Researcher: A tyrosine on one of the target's helices sits in the site, among lysine, leucine and acidic side chains. The target is a redox-active C_GCAxxG_C_C protein from Fibrobacteraceae, and the binder is an antibody Fv, numbered sequentially along each chain.

Target: MKEYAKDYHAKHLGNCAMSVAAAWLNAHQGDMSEVERFRSCGGGRAEGGLCGALYAALQYCPAQKDKITEEFRKRCNGTLCSELRPSKNHTCNDRVGVAAAILDELEESK

Starting design: VH: QVQLVQSGAEVKKPGASVKVSCKAFGYTFTRYAIHWVRQAPGQGLEWVGWIHPKDGKTNYAQKFQGRVTMTRDTSISTAYMELSRLRSDDTAVYYCARLDGDLPPSVIWGQGTMVTVSS VL: DIQMTQSPSSVSASVGDRVTIACRASESITHYLNWYQQRPGKAPQLLIYAASFLESGVPSRFSGSGSGTDFTLTINSLQPEDFATYYCQQLYRSPRTFGGGTKLEIK

The two are predicted to dock like this:
């Protein structure tokens, strides 16, 4: 999922939430039409001001939400778009990669 | 070398069934869905459905629901499509394909299997 | 189901001509559109993915454009090997429907 999500985002096919959603749906044979519900989740507009990439990961793996959130916080130094956007250490594309990599790691541990 | 290799041509009578095989080489078979697409002589491409080899989950076009069964054997990296209650209008070349999975996509088509249904 | 309508169904053209093939979806598919080239007796080959990106090894005389419902494939300066049938396919949702095809023939 990581490389797919990062490439999707780099090609400007959608925002960071859409990119993580697209990677998950692609890996699980979902309908890509579901990506559209994440169009409004970019730029801090996701529920609670969450990073859109993190938000999308939580929607697809809700049973693992605390684990995903804590691991994302560790790697990205925050969970909110307002905290993450000023960061010089991570691009939006890097955060897309982190969220998708956490999903990959959860599937490998099953 | 990544490739999909299909079973040979088949001739069937109306009312019979046919089972076409598709063997994957050169990649992790369980990572990508296998799509089935048919083409009647002189006609266009028609999507039949997909199977994901990891869990055996399937999705069929409504036209084929109840007549098509897609299965796989992960031990030999092989997908199968079985079409029952054959009619003369099922005469077609049947392709297996990997149509998604990566971006850019790594699209691979099998060579096709001619199925002839003659009355 | 999402219906994919290609036009024209056939085109007669000469080597060196510019040809444009249209594909219309019955509802928005955003960018989830592939174009394929099929030569007689062969499996289809991917030309363009995500509406506008060329597959590796595809000549630059091929281009794709569009988003939403209206898409085009353009072939600049036709070559003898370009005489084939072209199909669009939506990958937005199941069933992943194809257009009816456009046969490109030598004039």
């Amino acid at each position: 999922m990581k490389e797919y999500a990062k490439d999707y985002h780099a090609k400007h096919l959608g925002n960071c939430a859409m990119s993580v959603a697209a990677a998950w749906l692609n890996a699980h044979q979902g309908d890509m039409s579901e990506v559209e519900r994440f169009r409004s989740c970019g730029g801090g507009r996701a529920e609670g001001g969450l990073c859109g990439a993190l938000y999308a990961a939580l929607q697809y793996c809700p049973a693992q939400k605390d684990k995903i959130t804590e691991e994302f916080r560790k790697r990205c130094n925050g969970t909110l778009c307002s905290e993450l956007r000023p960061s010089k250490n991570h691009t939006c594309n890097d955060r897309v990669g982190v969220a998708a990599a956490i999903l990959d790691e959860l599937e490998e541990s099953k | 070398q990544v490739q999909l290799v299909q079973s040979g041509a088949e001739v069937k009578k109306p009312g019979a069934s046919v089972k076409v095989s598709c063997k994957a080489f050169g990649y992790t078979f369980t990572r990508y869905a296998i799509h089935w697409v048919r083409q009647a002589p002189g006609q266009g491409l028609e999507w039949v459905g997909w199977i994901h080899p990891k869990d055996g989950k399937t999705n069929y076009a409504q036209k084929f629901q109840g007549r098509v069964t897609m299965t796989r054997d992960t031990s030999i990296s092989t997908a199968y499509m079985e079409l029952s209650r054959l009619r003369s209008d099922d005469t077609a070349v049947y392709y297996c394909a990997r149509l998604d999975g990566d971006l850019p996509p790594s699209v691979i088509w099998g060579q096709g299997t001619m199925v002839t249904v003659s009355s | 189901d999402i219906q994919m309508t290609q036009s024209p169904s056939s085109v007669s053209a000469s080597v060196g001509d510019r040809v444009t093939i249209a594909c219309r979806a019955s509802e928005s598919i955003t960018h989830y559109l592939n174009w394929y080239q099929q030569r007689p007796g062969k499996a289809p080959q991917l030309l363009i993915y995500a509406a506008s990106f060329l597959e590796s090894g595809v000549p630059s005389r091929f281009s794709g454009s569009g988003s939403g419902t209206d898409f085009t494939l353009t072939i600049n300066s036709l070559q003898p090997e370009d005489f084939a049938t072209y199909y669009c396919q939506q990958l937005y949702r199941s069933p992943r429907t194809f257009g009816g095809g456009t046969k490109l023939e030598i004039k």

Modeller: The structures and binding outcomes are all computational estimates, with no measurement behind them. Each design is made from, and compared with, the best so far, which we call the reference.

Researcher: What happens with lysine in place of VH Ala33 in CDR-H1 and proline in place of VL Tyr92 in CDR-L3?

Modeller: The calculation disfavors the pair. Lysine hydrogen-bonds to target Gln29, where alanine rested. But proline, lacking an amide hydrogen, loses tyrosine's backbone bonds to target Met32 and Ser33 and most of its packing. VH Trp50 and VL Ser94 also lose contacts, and neither swap can be blamed alone.

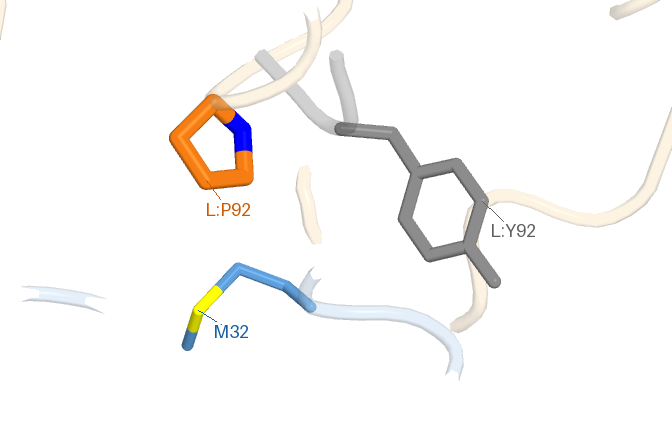
Proline in place of VL Tyr92 by target Met32, with the old binder laid onto the new pose, the old side chain gray, the new orange and the target blue. The close-ups each come from a single predicted structure, whose polar contacts are dashed; some don't hold up in repeat predictions, and the text doesn't count them.

Researcher: And tyrosine in place of VL Arg96, in CDR-L3?

Modeller: It comes out about level, so the reference stays. Arginine only grazes target Gly30, while tyrosine hydrogen-bonds to target Asp31. An added bond need not improve predicted binding.

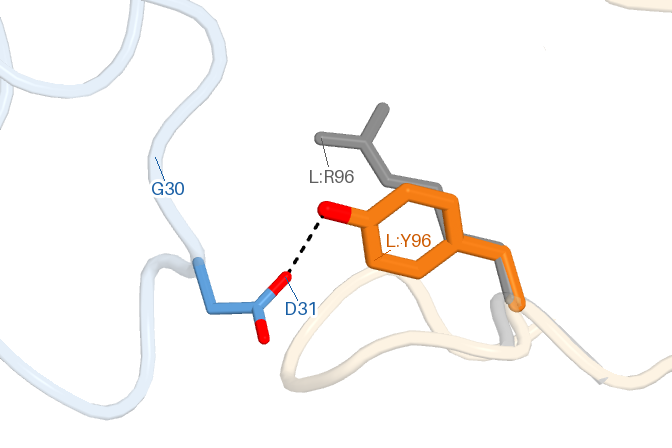
Tyrosine in place of VL Arg96, with target Gly30 and Asp31.

Researcher: What about methionine in place of VL Tyr32 in CDR-L1, with histidine in place of VL Arg93 in CDR-L3?

Modeller: That design is strongly disfavored. In the reference, the tyrosine hydrogen-bonds to target Tyr8 and leans on target Met32, while the arginine lies against target Asp31. Methionine has no hydroxyl and histidine is mostly neutral, but without a reliable pose their contacts are unknown.

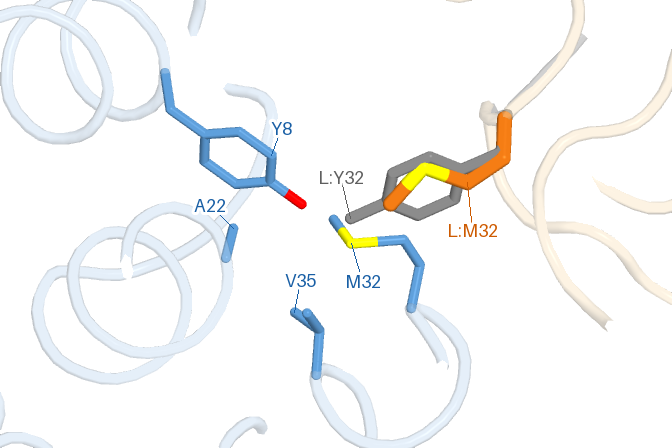
Methionine in place of VL Tyr32, with target Tyr8, Met32 and Val35.

Researcher: Leucine in place of VL Thr30 in CDR-L1, and threonine in place of VL Arg93?

Modeller: The calculation disfavors this heavily too. The original residues meet target Glu36 and Asp31, respectively. A greasy leucine and a lost positive charge may suit that acidic patch poorly, though the new pose is too uncertain to tell.

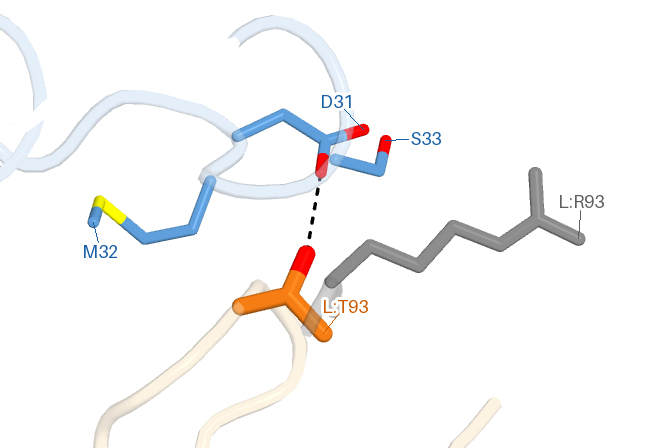
Threonine in place of VL Arg93, with target Asp31, Met32 and Ser33.

Researcher: How about histidine in place of VH Asp100 in CDR-H3, plus aspartate in place of VL Tyr92?

Modeller: It is disfavored by a wide margin, with no trustworthy pose. VH Asp100 only brushes target Asn26 and Gln29, whereas VL Tyr92 lies against target Met32, Ser33 and Glu36. Aspartate might repel that glutamate, but the swaps cannot be separated.

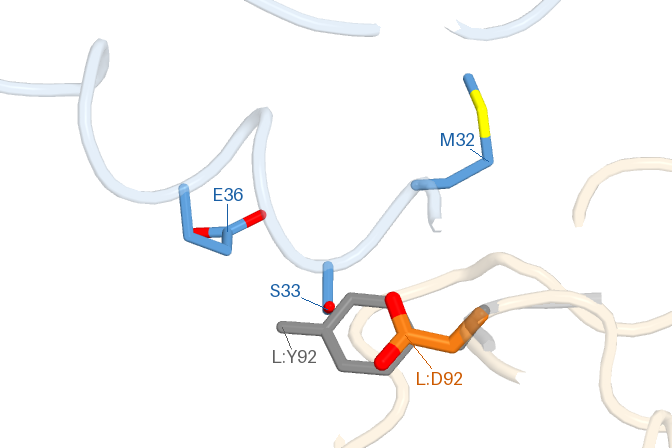
Aspartate in place of VL Tyr92, laid onto the earlier pose, with target Met32, Ser33 and Glu36.

Researcher: What does isoleucine in place of VH Asp102, in CDR-H3, do?

Modeller: It is favored by the calculation and becomes the reference. Aspartate skims target Tyr4 and Asn26, while isoleucine bonds to Tyr4 through its backbone, although VL Thr30 and Tyr92 let go of target Glu36. The benefit may come from loop placement or from shedding a charge near an acidic helix.

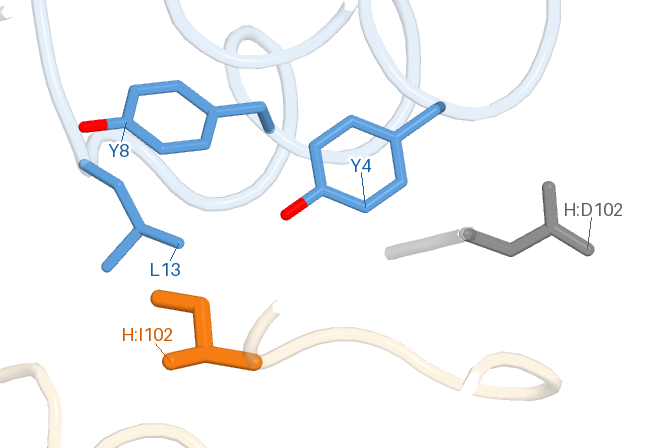
Isoleucine in place of VH Asp102, with target Tyr4, Tyr8 and Leu13 and the old binder laid onto the new pose.

Researcher: And isoleucine in place of neighboring VH Leu103, with tyrosine in place of VL Phe53 in CDR-L2?

Modeller: Together they are disfavored. Isoleucine keeps leucine's packing against target Tyr4, Asp7, Tyr8 and Lys11 and adds Leu13. Tyrosine still rests on target Lys11 and gains a bond to its backbone. These contacts do not explain the decline.

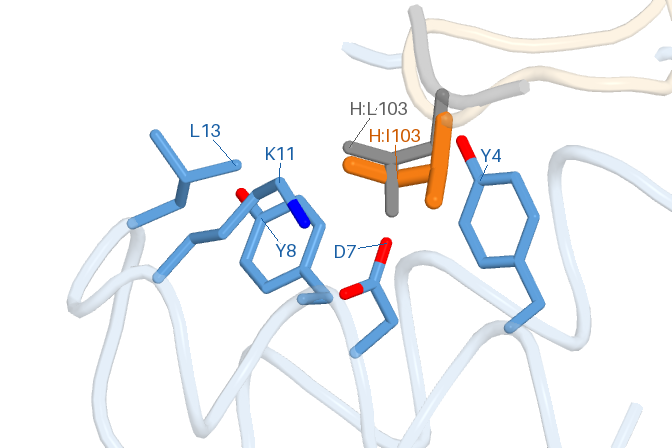
Isoleucine in place of VH Leu103, with target Tyr4, Asp7, Tyr8, Lys11 and Leu13.

Researcher: What about serine in place of VH Leu103?

Modeller: The calculation has no real preference, and leucine stays. Serine still touches target Tyr4 and Tyr8 and hydrogen-bonds to target Asp7 and the Tyr8 backbone, while VH Pro104 settles against that aspartate. Polar bonds may compensate for the lost bulk.

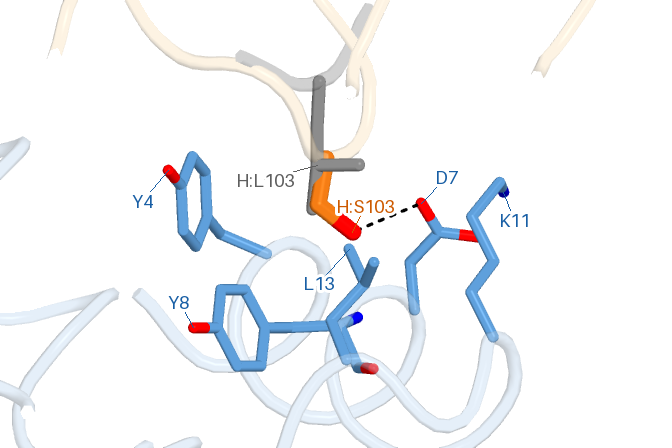
Serine in place of VH Leu103, with target Tyr4, Asp7 and Tyr8.

Researcher: Threonine in place of VH Asp100, and proline in place of VH Leu103?

Modeller: This pair is disfavored. Threonine loses the hydrogen bond that aspartate makes to target Gln29 in the current reference. Proline reduces leucine's packing to glancing contact with target Tyr4 and Asp7, and VH Gly101 loses its backbone bond to target Asn26. Either swap could be unseating the loop.

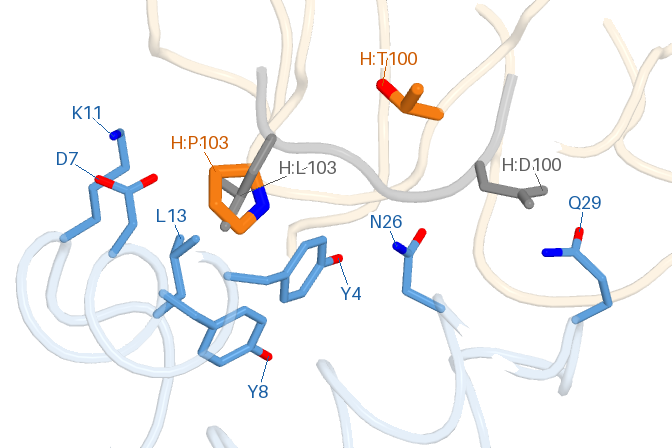
Proline in place of VH Leu103 and threonine in place of VH Asp100, with target Tyr4, Asp7, Asn26 and Gln29.

Researcher: How does serine in place of VL Tyr32 fare?

Modeller: The calculation disfavors it. The hydrogen bond to target Tyr8 disappears, and target Met32 is scarcely reached. Serine keeps a hydroxyl, so tyrosine's length and ring appear to matter.

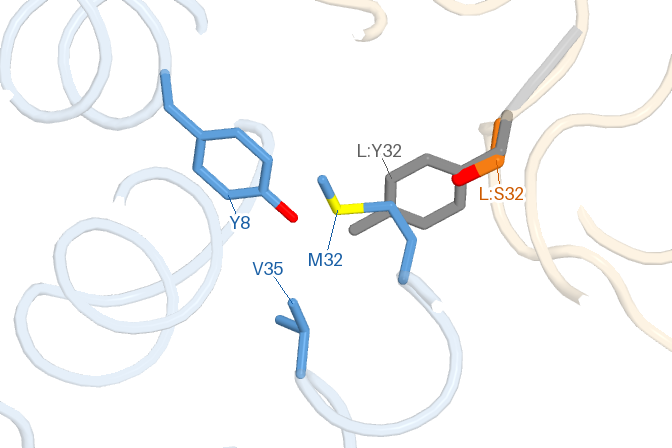
Serine in place of VL Tyr32, with target Tyr8, Met32 and Val35.

Researcher: And aspartate in place of VH Pro105 in CDR-H3, with valine in place of VL Tyr92?

Modeller: The design is favored, and both swaps enter the reference. Valine keeps the backbone bond to target Met32 but gives up tyrosine's packing and its bond to target Ser33. Neither residue at VH 105 holds a lasting contact.

Elsewhere, salt bridges form from VH Arg31 to target Glu108 and from VL Arg93 to target Asp31, and VH Lys54 bonds to the backbone of target Glu107. These gains may outweigh the losses, which include the backbone bonds of VH Ile102 and VL Ser94. Neither swap earns the credit alone.

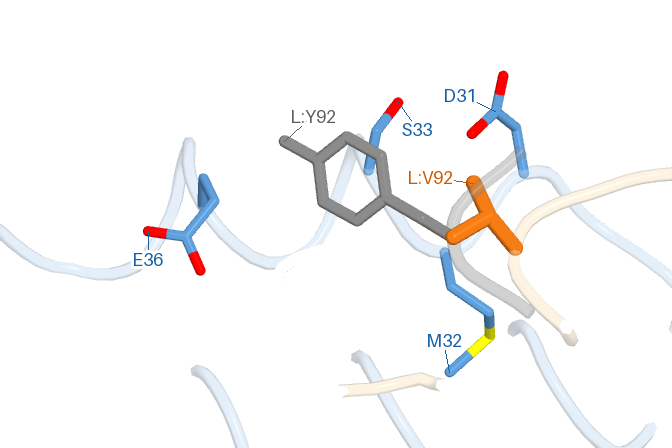
Valine in place of VL Tyr92, with target Asp31, Met32, Ser33 and Glu36.

Researcher: What of phenylalanine in place of VL His31, in CDR-L1?

Modeller: It is roughly a tie, so histidine remains. Histidine hydrogen-bonds to target Tyr8 and touches target Leu13. Phenylalanine lies against both, while VL Ala50 loses that leucine. Ring packing seems to stand in for the bond.

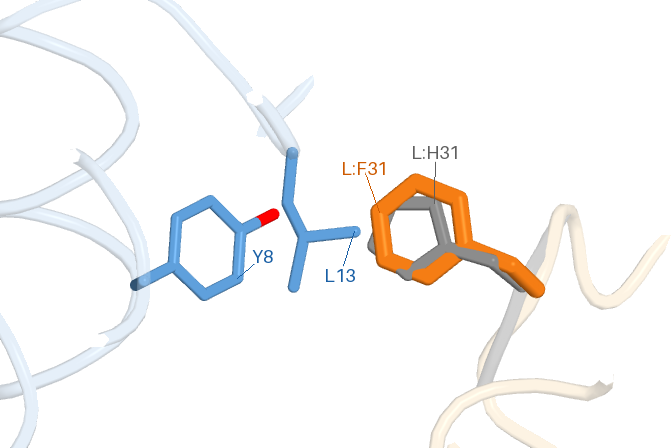
Phenylalanine in place of VL His31, with target Tyr8 and Leu13.

Researcher: Aspartate in place of VL Phe53, and glycine in place of VL Arg93?

Modeller: The calculation sharply disfavors them. The swaps remove the ring against target Lys11 and the side chain bridging to target Asp31. No dependable pose emerges, so nothing shows whether the new aspartate pairs with the lysine.

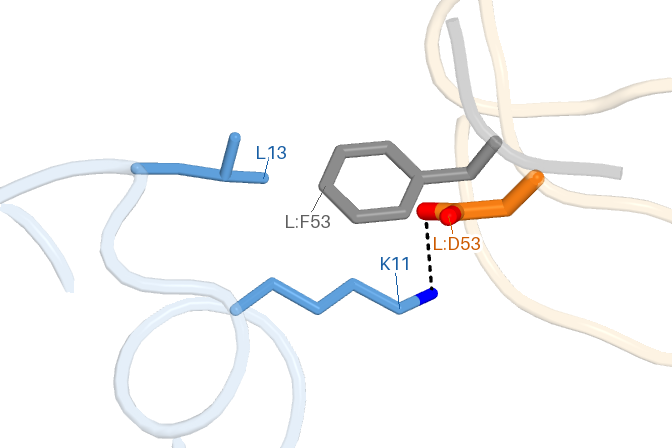
Aspartate in place of VL Phe53, with target Lys11 and Leu13.

Researcher: How about glycine in place of VH Ile102 and threonine in place of VH Pro104, both in CDR-H3?

Modeller: They are favored, and both are carried forward. By now isoleucine only skims target Tyr4, Tyr8 and Leu13, so glycine, still brushing Tyr4, sacrifices little. Threonine sits against target Asp7, which proline hardly reached. VL His31 gains packing with target Tyr8, while VL Ala50 leaves target Leu13. A more flexible loop may fit better, though neither swap is isolated.

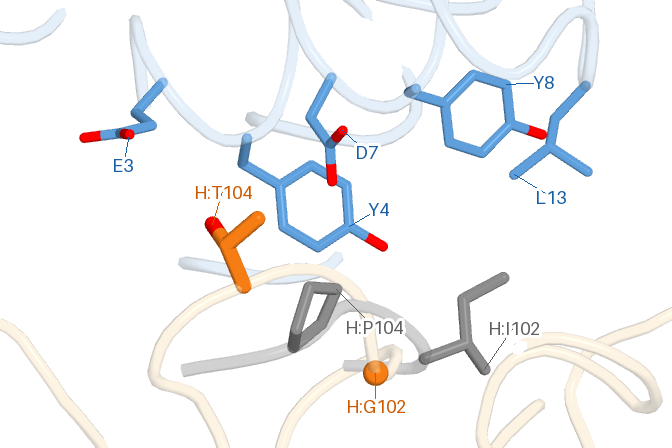
Threonine in place of VH Pro104 and glycine in place of VH Ile102, with target Tyr4, Asp7 and Tyr8.

Researcher: And serine in place of VH Gly101 in CDR-H3, with glycine in place of VL Arg93?

Modeller: That is strongly disfavored by the calculation. Serine hydrogen-bonds to target Tyr4, where the old glycine grazed target Asn26. But arginine's packing and salt bridge with target Asp31 vanish, and the pose shifts. Losing arginine is a plausible cause, though serine may contribute.

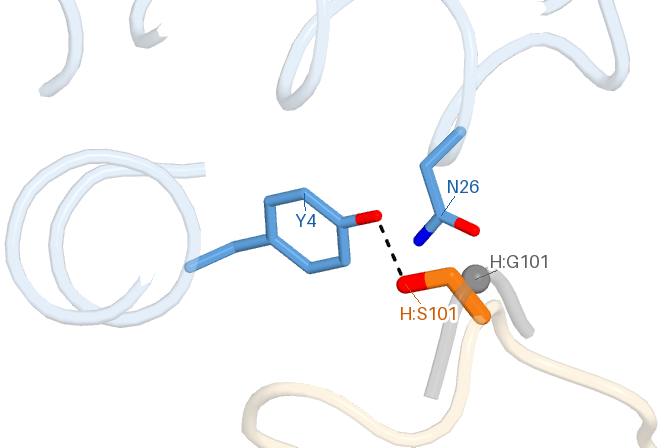
Serine in place of VH Gly101, with target Tyr4 and Asn26.

Researcher: Which design is best overall?

Modeller: The one carrying VH Gly102, Thr104 and Asp105 with VL Val92. It is strongly favored over the start, and its interface is predicted with confidence.

Final design: VH: QVQLVQSGAEVKKPGASVKVSCKAFGYTFTRYAIHWVRQAPGQGLEWVGWIHPKDGKTNYAQKFQGRVTMTRDTSISTAYMELSRLRSDDTAVYYCARLDGGLTDSVIWGQGTMVTVSS VL: DIQMTQSPSSVSASVGDRVTIACRASESITHYLNWYQQRPGKAPQLLIYAASFLESGVPSRFSGSGSGTDFTLTINSLQPEDFATYYCQQLVRSPRTFGGGTKLEIK

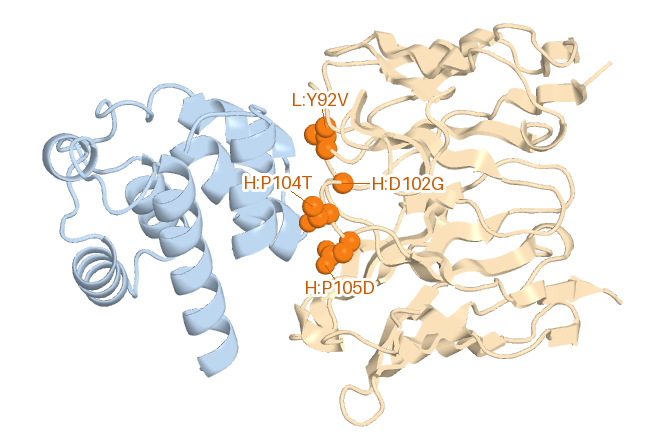
The whole final complex, with the target pale blue, the binder pale orange and side chains that differ from the start as orange spheres.

Researcher: So what does this target want from a binder?

Modeller: The predictions favor rings around target Tyr8, Lys11 and Leu13: tyrosine at VL 32, histidine or phenylalanine at VL 31, and the retained VL Tyr49 and Phe53. They also favor positive partners for its acids, with VL Arg93 at target Asp31 and VH Arg31 at target Glu108. Target Gln29 is held by VH Ala33, His35 and Trp50 and VL Arg96.

In CDR-H3, they favor an uncharged VH 102, leucine or serine at 103, and the designs with threonine and aspartate replacing the prolines at 104 and 105. VL 92 can be as small as valine, with its backbone still bonded to target Met32.

They argue against serine at VL 32 and, from paired swaps only, against proline at VH 103 and proline or aspartate at VL 92. Every design lacking VL Arg93 is strongly disfavored, so keeping it is prudent, although it is never swapped alone.